How does a nanobody grip a site that mixes greasy side chains with polar groups and exposed backbone? Carbon surfaces gain from being covered, but a polar group that loses its water needs a new partner. The target, a PRC-barrel domain-containing protein from the Asgard group, poses this problem across its strands, a short helix and its N-terminal loop. Every structure and outcome here is computed, and only experiments could confirm them.

The target sequence: MSSNITPEMIIDKIVVDINDEKVGIISDVIEEKYKKISMHFIEVALDKKMPWGFKDKVKIRTTDSELLDNGHIKVKYTKKQLKIMATEQKVQKHPPHN

The starting nanobody, our first working design: QVQLQESGGGLVMTGGSLRLSCAVSGRIPSSLLMAWFRQAPGKEREFVSGMRWNTGSTYSADSVKDRFTISRDKTKNTVYLQMNSLKPEDTAVYYCAASADWLITDLSNPDNYDYWGQGTQVTVSS

The two are predicted to dock like this:
Amino acid sequence: MSSNITPEMIIDKIVVDINDEKVGIISDVIEEKYKKISMHFIEVALDKKMPWGFKDKVKIRTTDSELLDNGHIKVKYTKKQLKIMATEQKVQKHPPHN
Amino acid sequence: QVQLQESGGGLVMTGGSLRLSCAVSGRIPSSLLMAWFRQAPGKEREFVSGMRWNTGSTYSADSVKDRFTISRDKTKNTVYLQMNSLKPEDTAVYYCAASADWLITDLSNPDNYDYWGQGTQVTVSS
């Protein structure tokens, strides 16, 4: 039984933080399978502080977010928390001991 | 956090009707996915019907889709399951379930639902 929301429908949608302040846009949707359970994540491309920099990206589980009636996605983190999470996720991609 | 409480179960004759209610409380995300499951003795939990809280879009198992209707009343924060033309094989404990994962694609898998009510018994007799 399929949902009526697809990843294509949410790419580029505005993301707001727990304080309802814009923090970025949806850049990707990620599915990770664990046995019979699928877990879904949104990738948020965070707004840049400087126009020449790269956007930081942060992966957030959908259960830590909600799709609002206005089409924005709200996450349950502050801007500061999102920045910290983005930094931490960059270093976890390929840990040295695995 | 979302809390769910079912009501409306009971004994009903074959061919009868029953409406189950699921009271939804706590912080309700607008994109909450709601579902009814049922479990007969000795069987696995079975998806019955589901809906999206914000859009009202509904999805039903083939075995019930022409007899059961899921609906909601946002002013009462309640989801309903209207069950018509009941048969003895509809006898089960009925569970209300919800998920905050608004991107779930397999609605029938009970492991995809984070919140569950305690269940309400429906017994359909001859």

Numbering runs sequentially along each chain, without an antibody scheme. Every replacement is in the binder.

## Round 1: S57->W

Should we prioritize S57->W? Yes, binding is predicted to rise. In CDR2, serine has no lasting contact, whereas tryptophan lies against target S2, S3 and N4. Binder L103 also reaches target I10, though P29, F47 and Y59 each lose a contact. The broad ring probably helps by covering the N-terminal loop. W57 joins the working design.

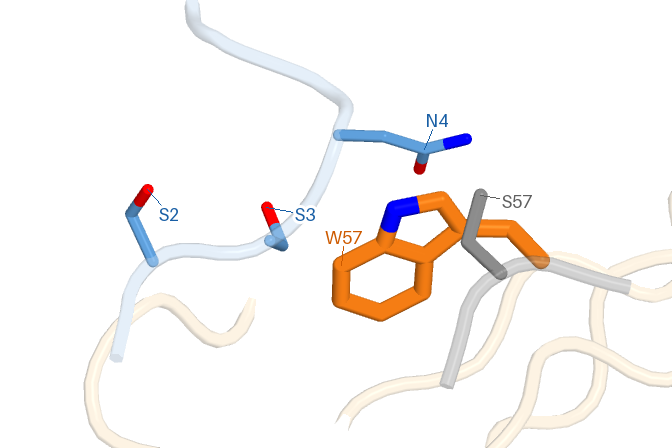
S57->W beside target S2, S3 and N4, with the old side chain gray, the new one orange and target residues blue. Dashes in these pictures mark polar contacts in a single prediction; the discussion ignores those that don't recur across predictions.

## Round 2: P29->Y

Does P29->Y increase binding, decrease it or leave it unchanged? The prediction is a decrease. This CDR1 proline only grazes target E66, and tyrosine does little more, brushing T63 and E66. Such faint contacts do not explain the loss. We keep proline.

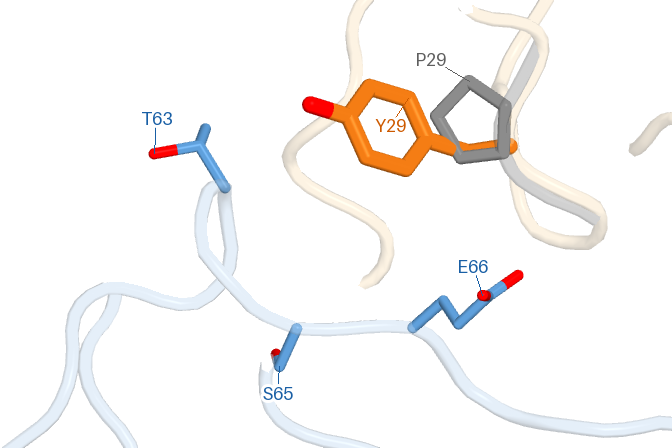
P29->Y with target T63, S65 and E66.

## Round 3: L103->N

How does L103->N compare with the working design? It probably does far worse. The CDR3 leucine nestles against target I10, V29, H40 and T62, with a backbone hydrogen bond to H40. Asparagine yields no reliable pose, plausibly because a polar amide suits this largely greasy patch poorly. Leucine stays.

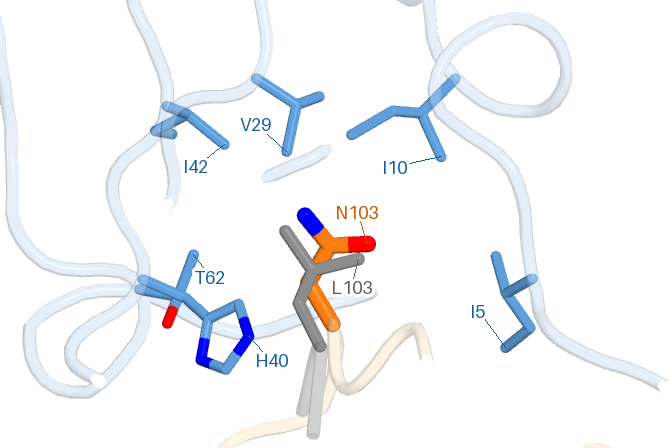
L103->N among target I5, I10, V29, H40, I42 and T62.

## Round 4: W102->K

Would W102->K make the binder better? Probably not; it looks much worse. This CDR3 tryptophan touches target I5, I10, I42, T62, E66, L67 and I73, and hydrogen-bonds to S65 and the T62 backbone. With lysine, the binder cannot be placed confidently. A thin, charged chain presumably cannot fill that hydrophobic hollow, so W102 remains.

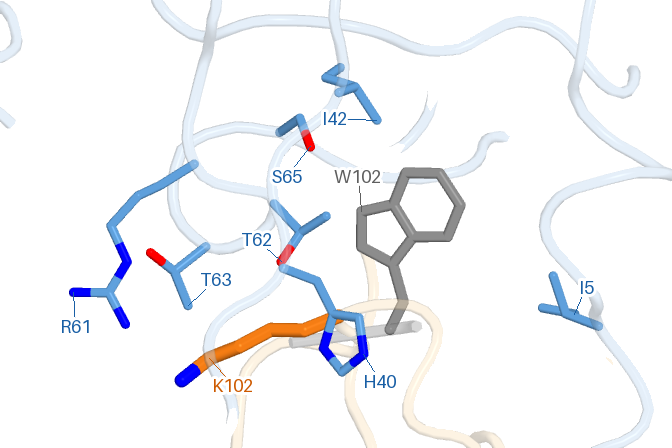
W102->K, laid onto the earlier design's pose, with target I5, H40, I42, R61, T62, T63 and S65.

## Round 5: S31->L

Is S31->L one to prioritize? No, predicted binding falls sharply. The CDR1 serine rests against target L67 and hydrogen-bonds to its backbone, while the leucine variant has no dependable pose. Leucine lacks the hydroxyl and may be too bulky so near the strand. We retain serine.

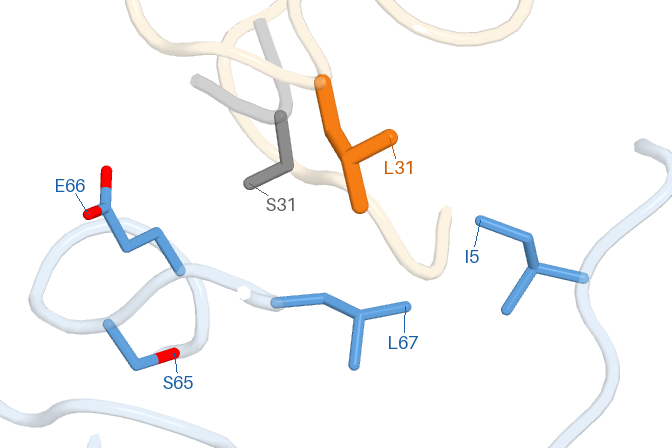
S31->L near target I5, S65, E66 and L67.

## Round 6: N54->I

Which way does N54->I move binding, if at all? Upward, by prediction. The CDR2 asparagine hydrogen-bonds to the backbone of target L67; isoleucine instead spreads over L67, L68 and D69. Binder P29 also regains its contact with target E66. Covering the leucines seems worth more than the lost bond, and I54 is carried forward.

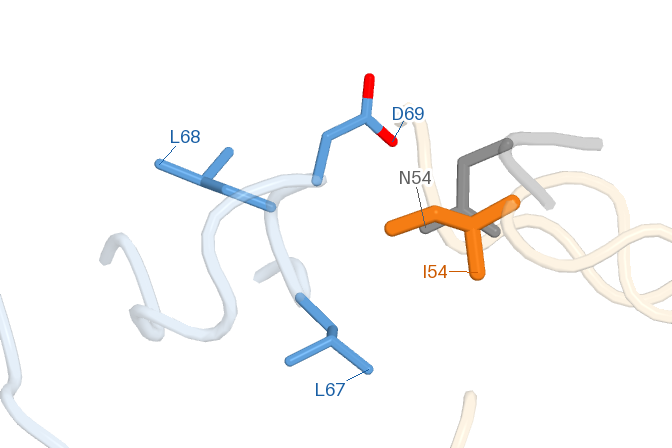
N54->I alongside target L67, L68 and D69.

## Round 7: D101->E

How does D101->E measure up to the working design? It likely falls far short. The CDR3 aspartate sits against target H40 and hydrogen-bonds to its side chain, its backbone and T62. Glutamate keeps the charge, yet gives no trustworthy pose. One extra carbon may push the carboxylate past its partners. Aspartate stays.

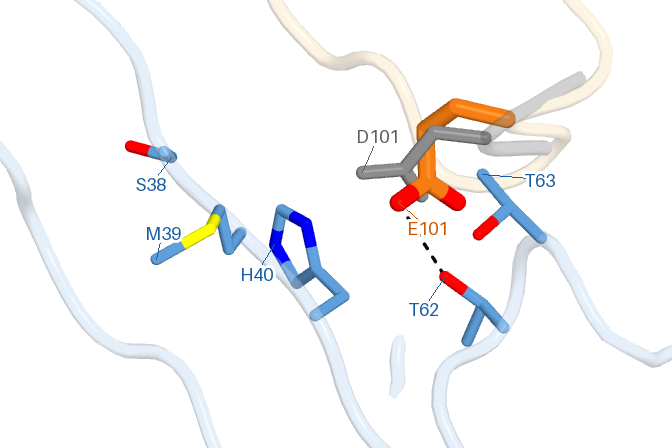
D101->E with target S38, M39, H40, T62 and T63.

## Round 8: A100->L

Would A100->L improve the binder? Probably not; it looks unchanged. At this CDR3 position, both residues lean on target T63. Binder G56 and W57 gain backbone hydrogen bonds to target S2, while binder S30 loses bonds to target E66 and L67. These shifts may cancel. We keep alanine.

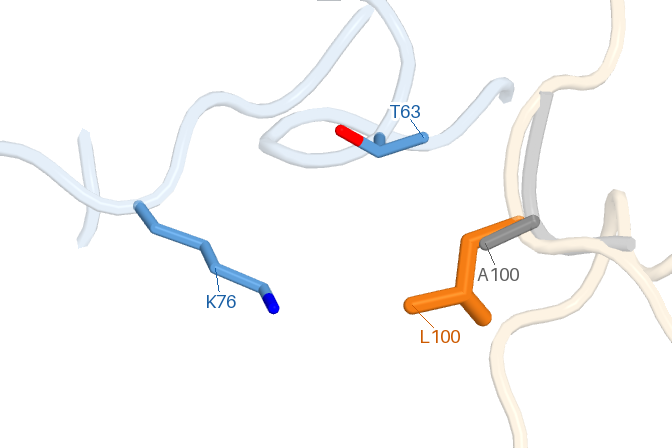
A100->L near target T63 and K76.

## Round 9: R27->N

Does R27->N deserve priority? Not particularly; predicted binding is about the same. This CDR1 arginine forms a salt bridge with target E66 in the starting design, but has no stable contact by now, and neither does asparagine. There is apparently little to lose, although binder W57 slips off target S2. Arginine remains.

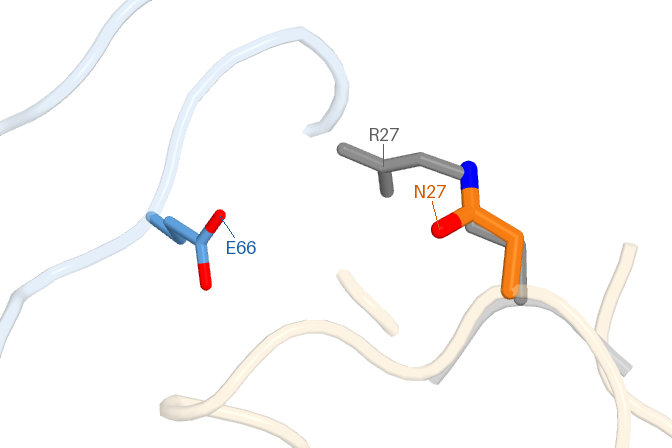
R27->N with target E66.

## Round 10: P29->M

Is binding increased, decreased or unchanged with P29->M? Essentially unchanged, as modelled. Methionine meets target E66 as proline now does, and binder W57 adds a backbone hydrogen bond to target S2. Proline thus seems dispensable, and a flexible chain may fit more easily than the tyrosine ring did. The working design keeps P29.

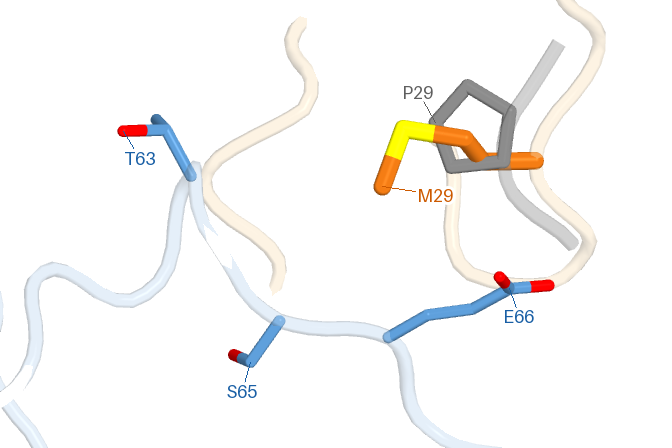
P29->M beside target T63, S65 and E66.

## Round 11: S30->I

Where does S30->I stand against the working design? Probably far below it. This CDR1 serine hydrogen-bonds to target E66 through both backbone and side chain, and also to the L67 backbone. Isoleucine leaves the pose uncertain, perhaps because it removes the hydroxyl and crowds the strand. Serine stays.

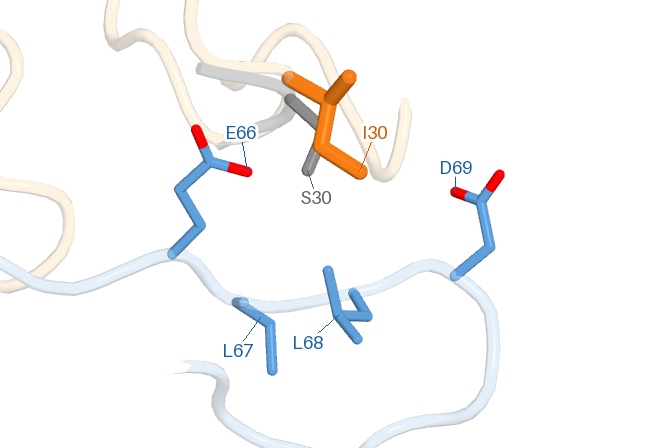
S30->I near target E66, L67, L68 and D69.

## Round 12: T105->Q

Would T105->Q give a better binder? Probably yes, by a wide margin. The CDR3 threonine only skims target M1 and S3, whereas glutamine hydrogen-bonds to the I5 backbone and lies against P7. Binder T55 gains contact with target I5, and binder W102 and N112 bond to the backbones of target S65 and S38, respectively. The longer reach seems to secure the N-terminal segment. Q105 enters the working design.

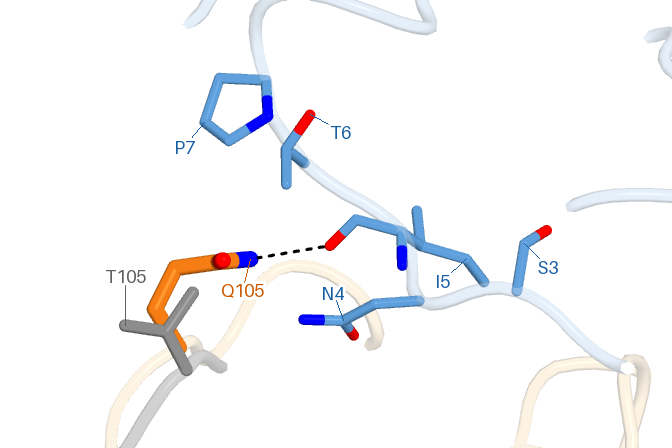
T105->Q along target S3, N4, I5, T6 and P7.

## Round 13: T55->I

Should T55->I be a priority? No, binding is expected to fall. The CDR2 threonine touches target I5 and hydrogen-bonds to the S3 backbone. Isoleucine touches N4 and I5 but loses that bond. Binder W57 also leaves target S2, and W102 loses its bond to the target S65 backbone. The hydroxyl appears to matter more than added carbon, so T55 stays.

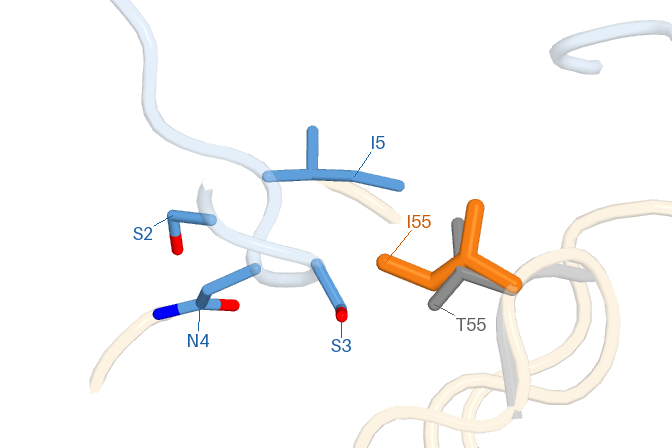
T55->I with target S2, S3, N4 and I5.

## Round 14: D111->N

How would you classify the effect of D111->N on binding? It is predicted to be about neutral. Both residues at this CDR3 position make only glancing contact with target K36 and I37. Despite the nearby lysine, the negative charge seems to contribute little. We leave D111 in place.

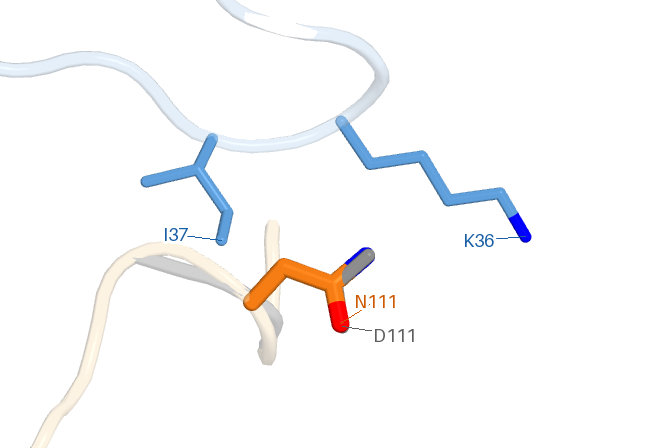
D111->N near target K36 and I37.

## Round 15: I104->W

How does I104->W fare against the working design? Probably much worse. The CDR3 isoleucine hardly meets target H40, while tryptophan presses against S38 and H40, and binder S31 gains contact with target E66. But binder T55 loses its hold on target S3 and I5, and binder D101 loses its bond to the target H40 backbone. The ring may displace more valuable interactions. Isoleucine remains.

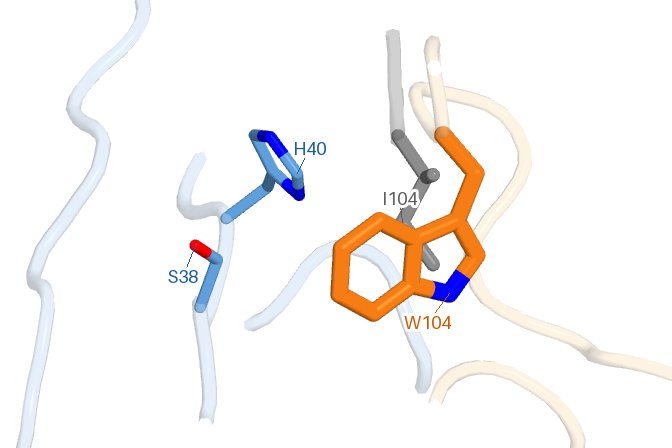
I104->W beside target S38 and H40.

## Round 16: D101->I

Would D101->I help? Probably not; it looks far worse. Isoleucine cannot make aspartate's side-chain hydrogen bonds to target H40 and T62, and no convincing pose emerges. Together with glutamate's result, this suggests that both polar chemistry and short reach matter. We keep D101.

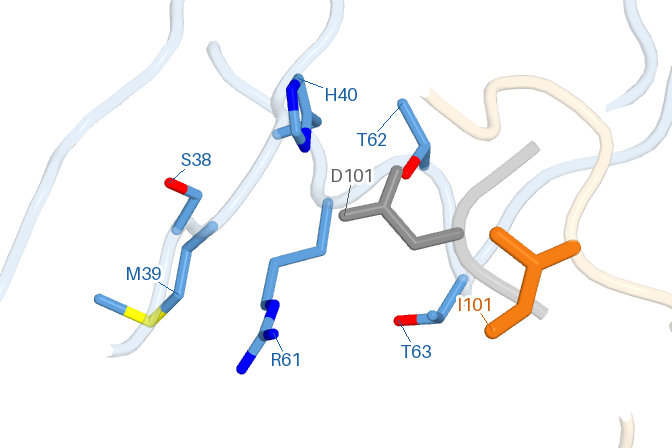
D101->I with target S38, M39, H40, R61, T62 and T63.

## What the target asks of a binder

The best design carries S57->W + N54->I + T105->Q. It is predicted to bind far better than the start, with a confidently modelled interface.

Its sequence: QVQLQESGGGLVMTGGSLRLSCAVSGRIPSSLLMAWFRQAPGKEREFVSGMRWITGWTYSADSVKDRFTISRDKTKNTVYLQMNSLKPEDTAVYYCAASADWLIQDLSNPDNYDYWGQGTQVTVSS

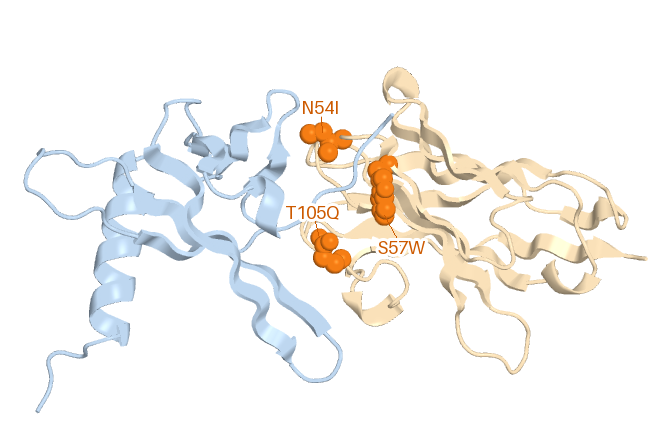
The final complex, with the target pale blue, the binder pale orange and side chains that differ from the start as orange spheres.

So what do the predictions favor? At the center, they favor large hydrophobic side chains, binder W102 and L103, against the patch around target I10, V29, L67 and I73. Beside them belongs a short carboxylate, binder D101, bonded to target H40 and T62. Along target E66 and L67, they favor the small hydroxyl residues S30 and S31 of CDR1, with hydrophobic I54 of CDR2 covering L67 to D69. The target's N-terminal segment suits a broad ring at binder position 57, and side chains that can bond to backbone at 55 and 105.

The predictions argue against making binder 102 or 103 polar, lengthening 101 or making it greasy, trading the hydroxyls at 30, 31 or 55 for hydrocarbon, and putting large rings at 29 or 104. Positions 27, 100 and 111 tolerate the replacements tried, without gain. Added contact appears to pay only when it spares the central packing and hydrogen bonds.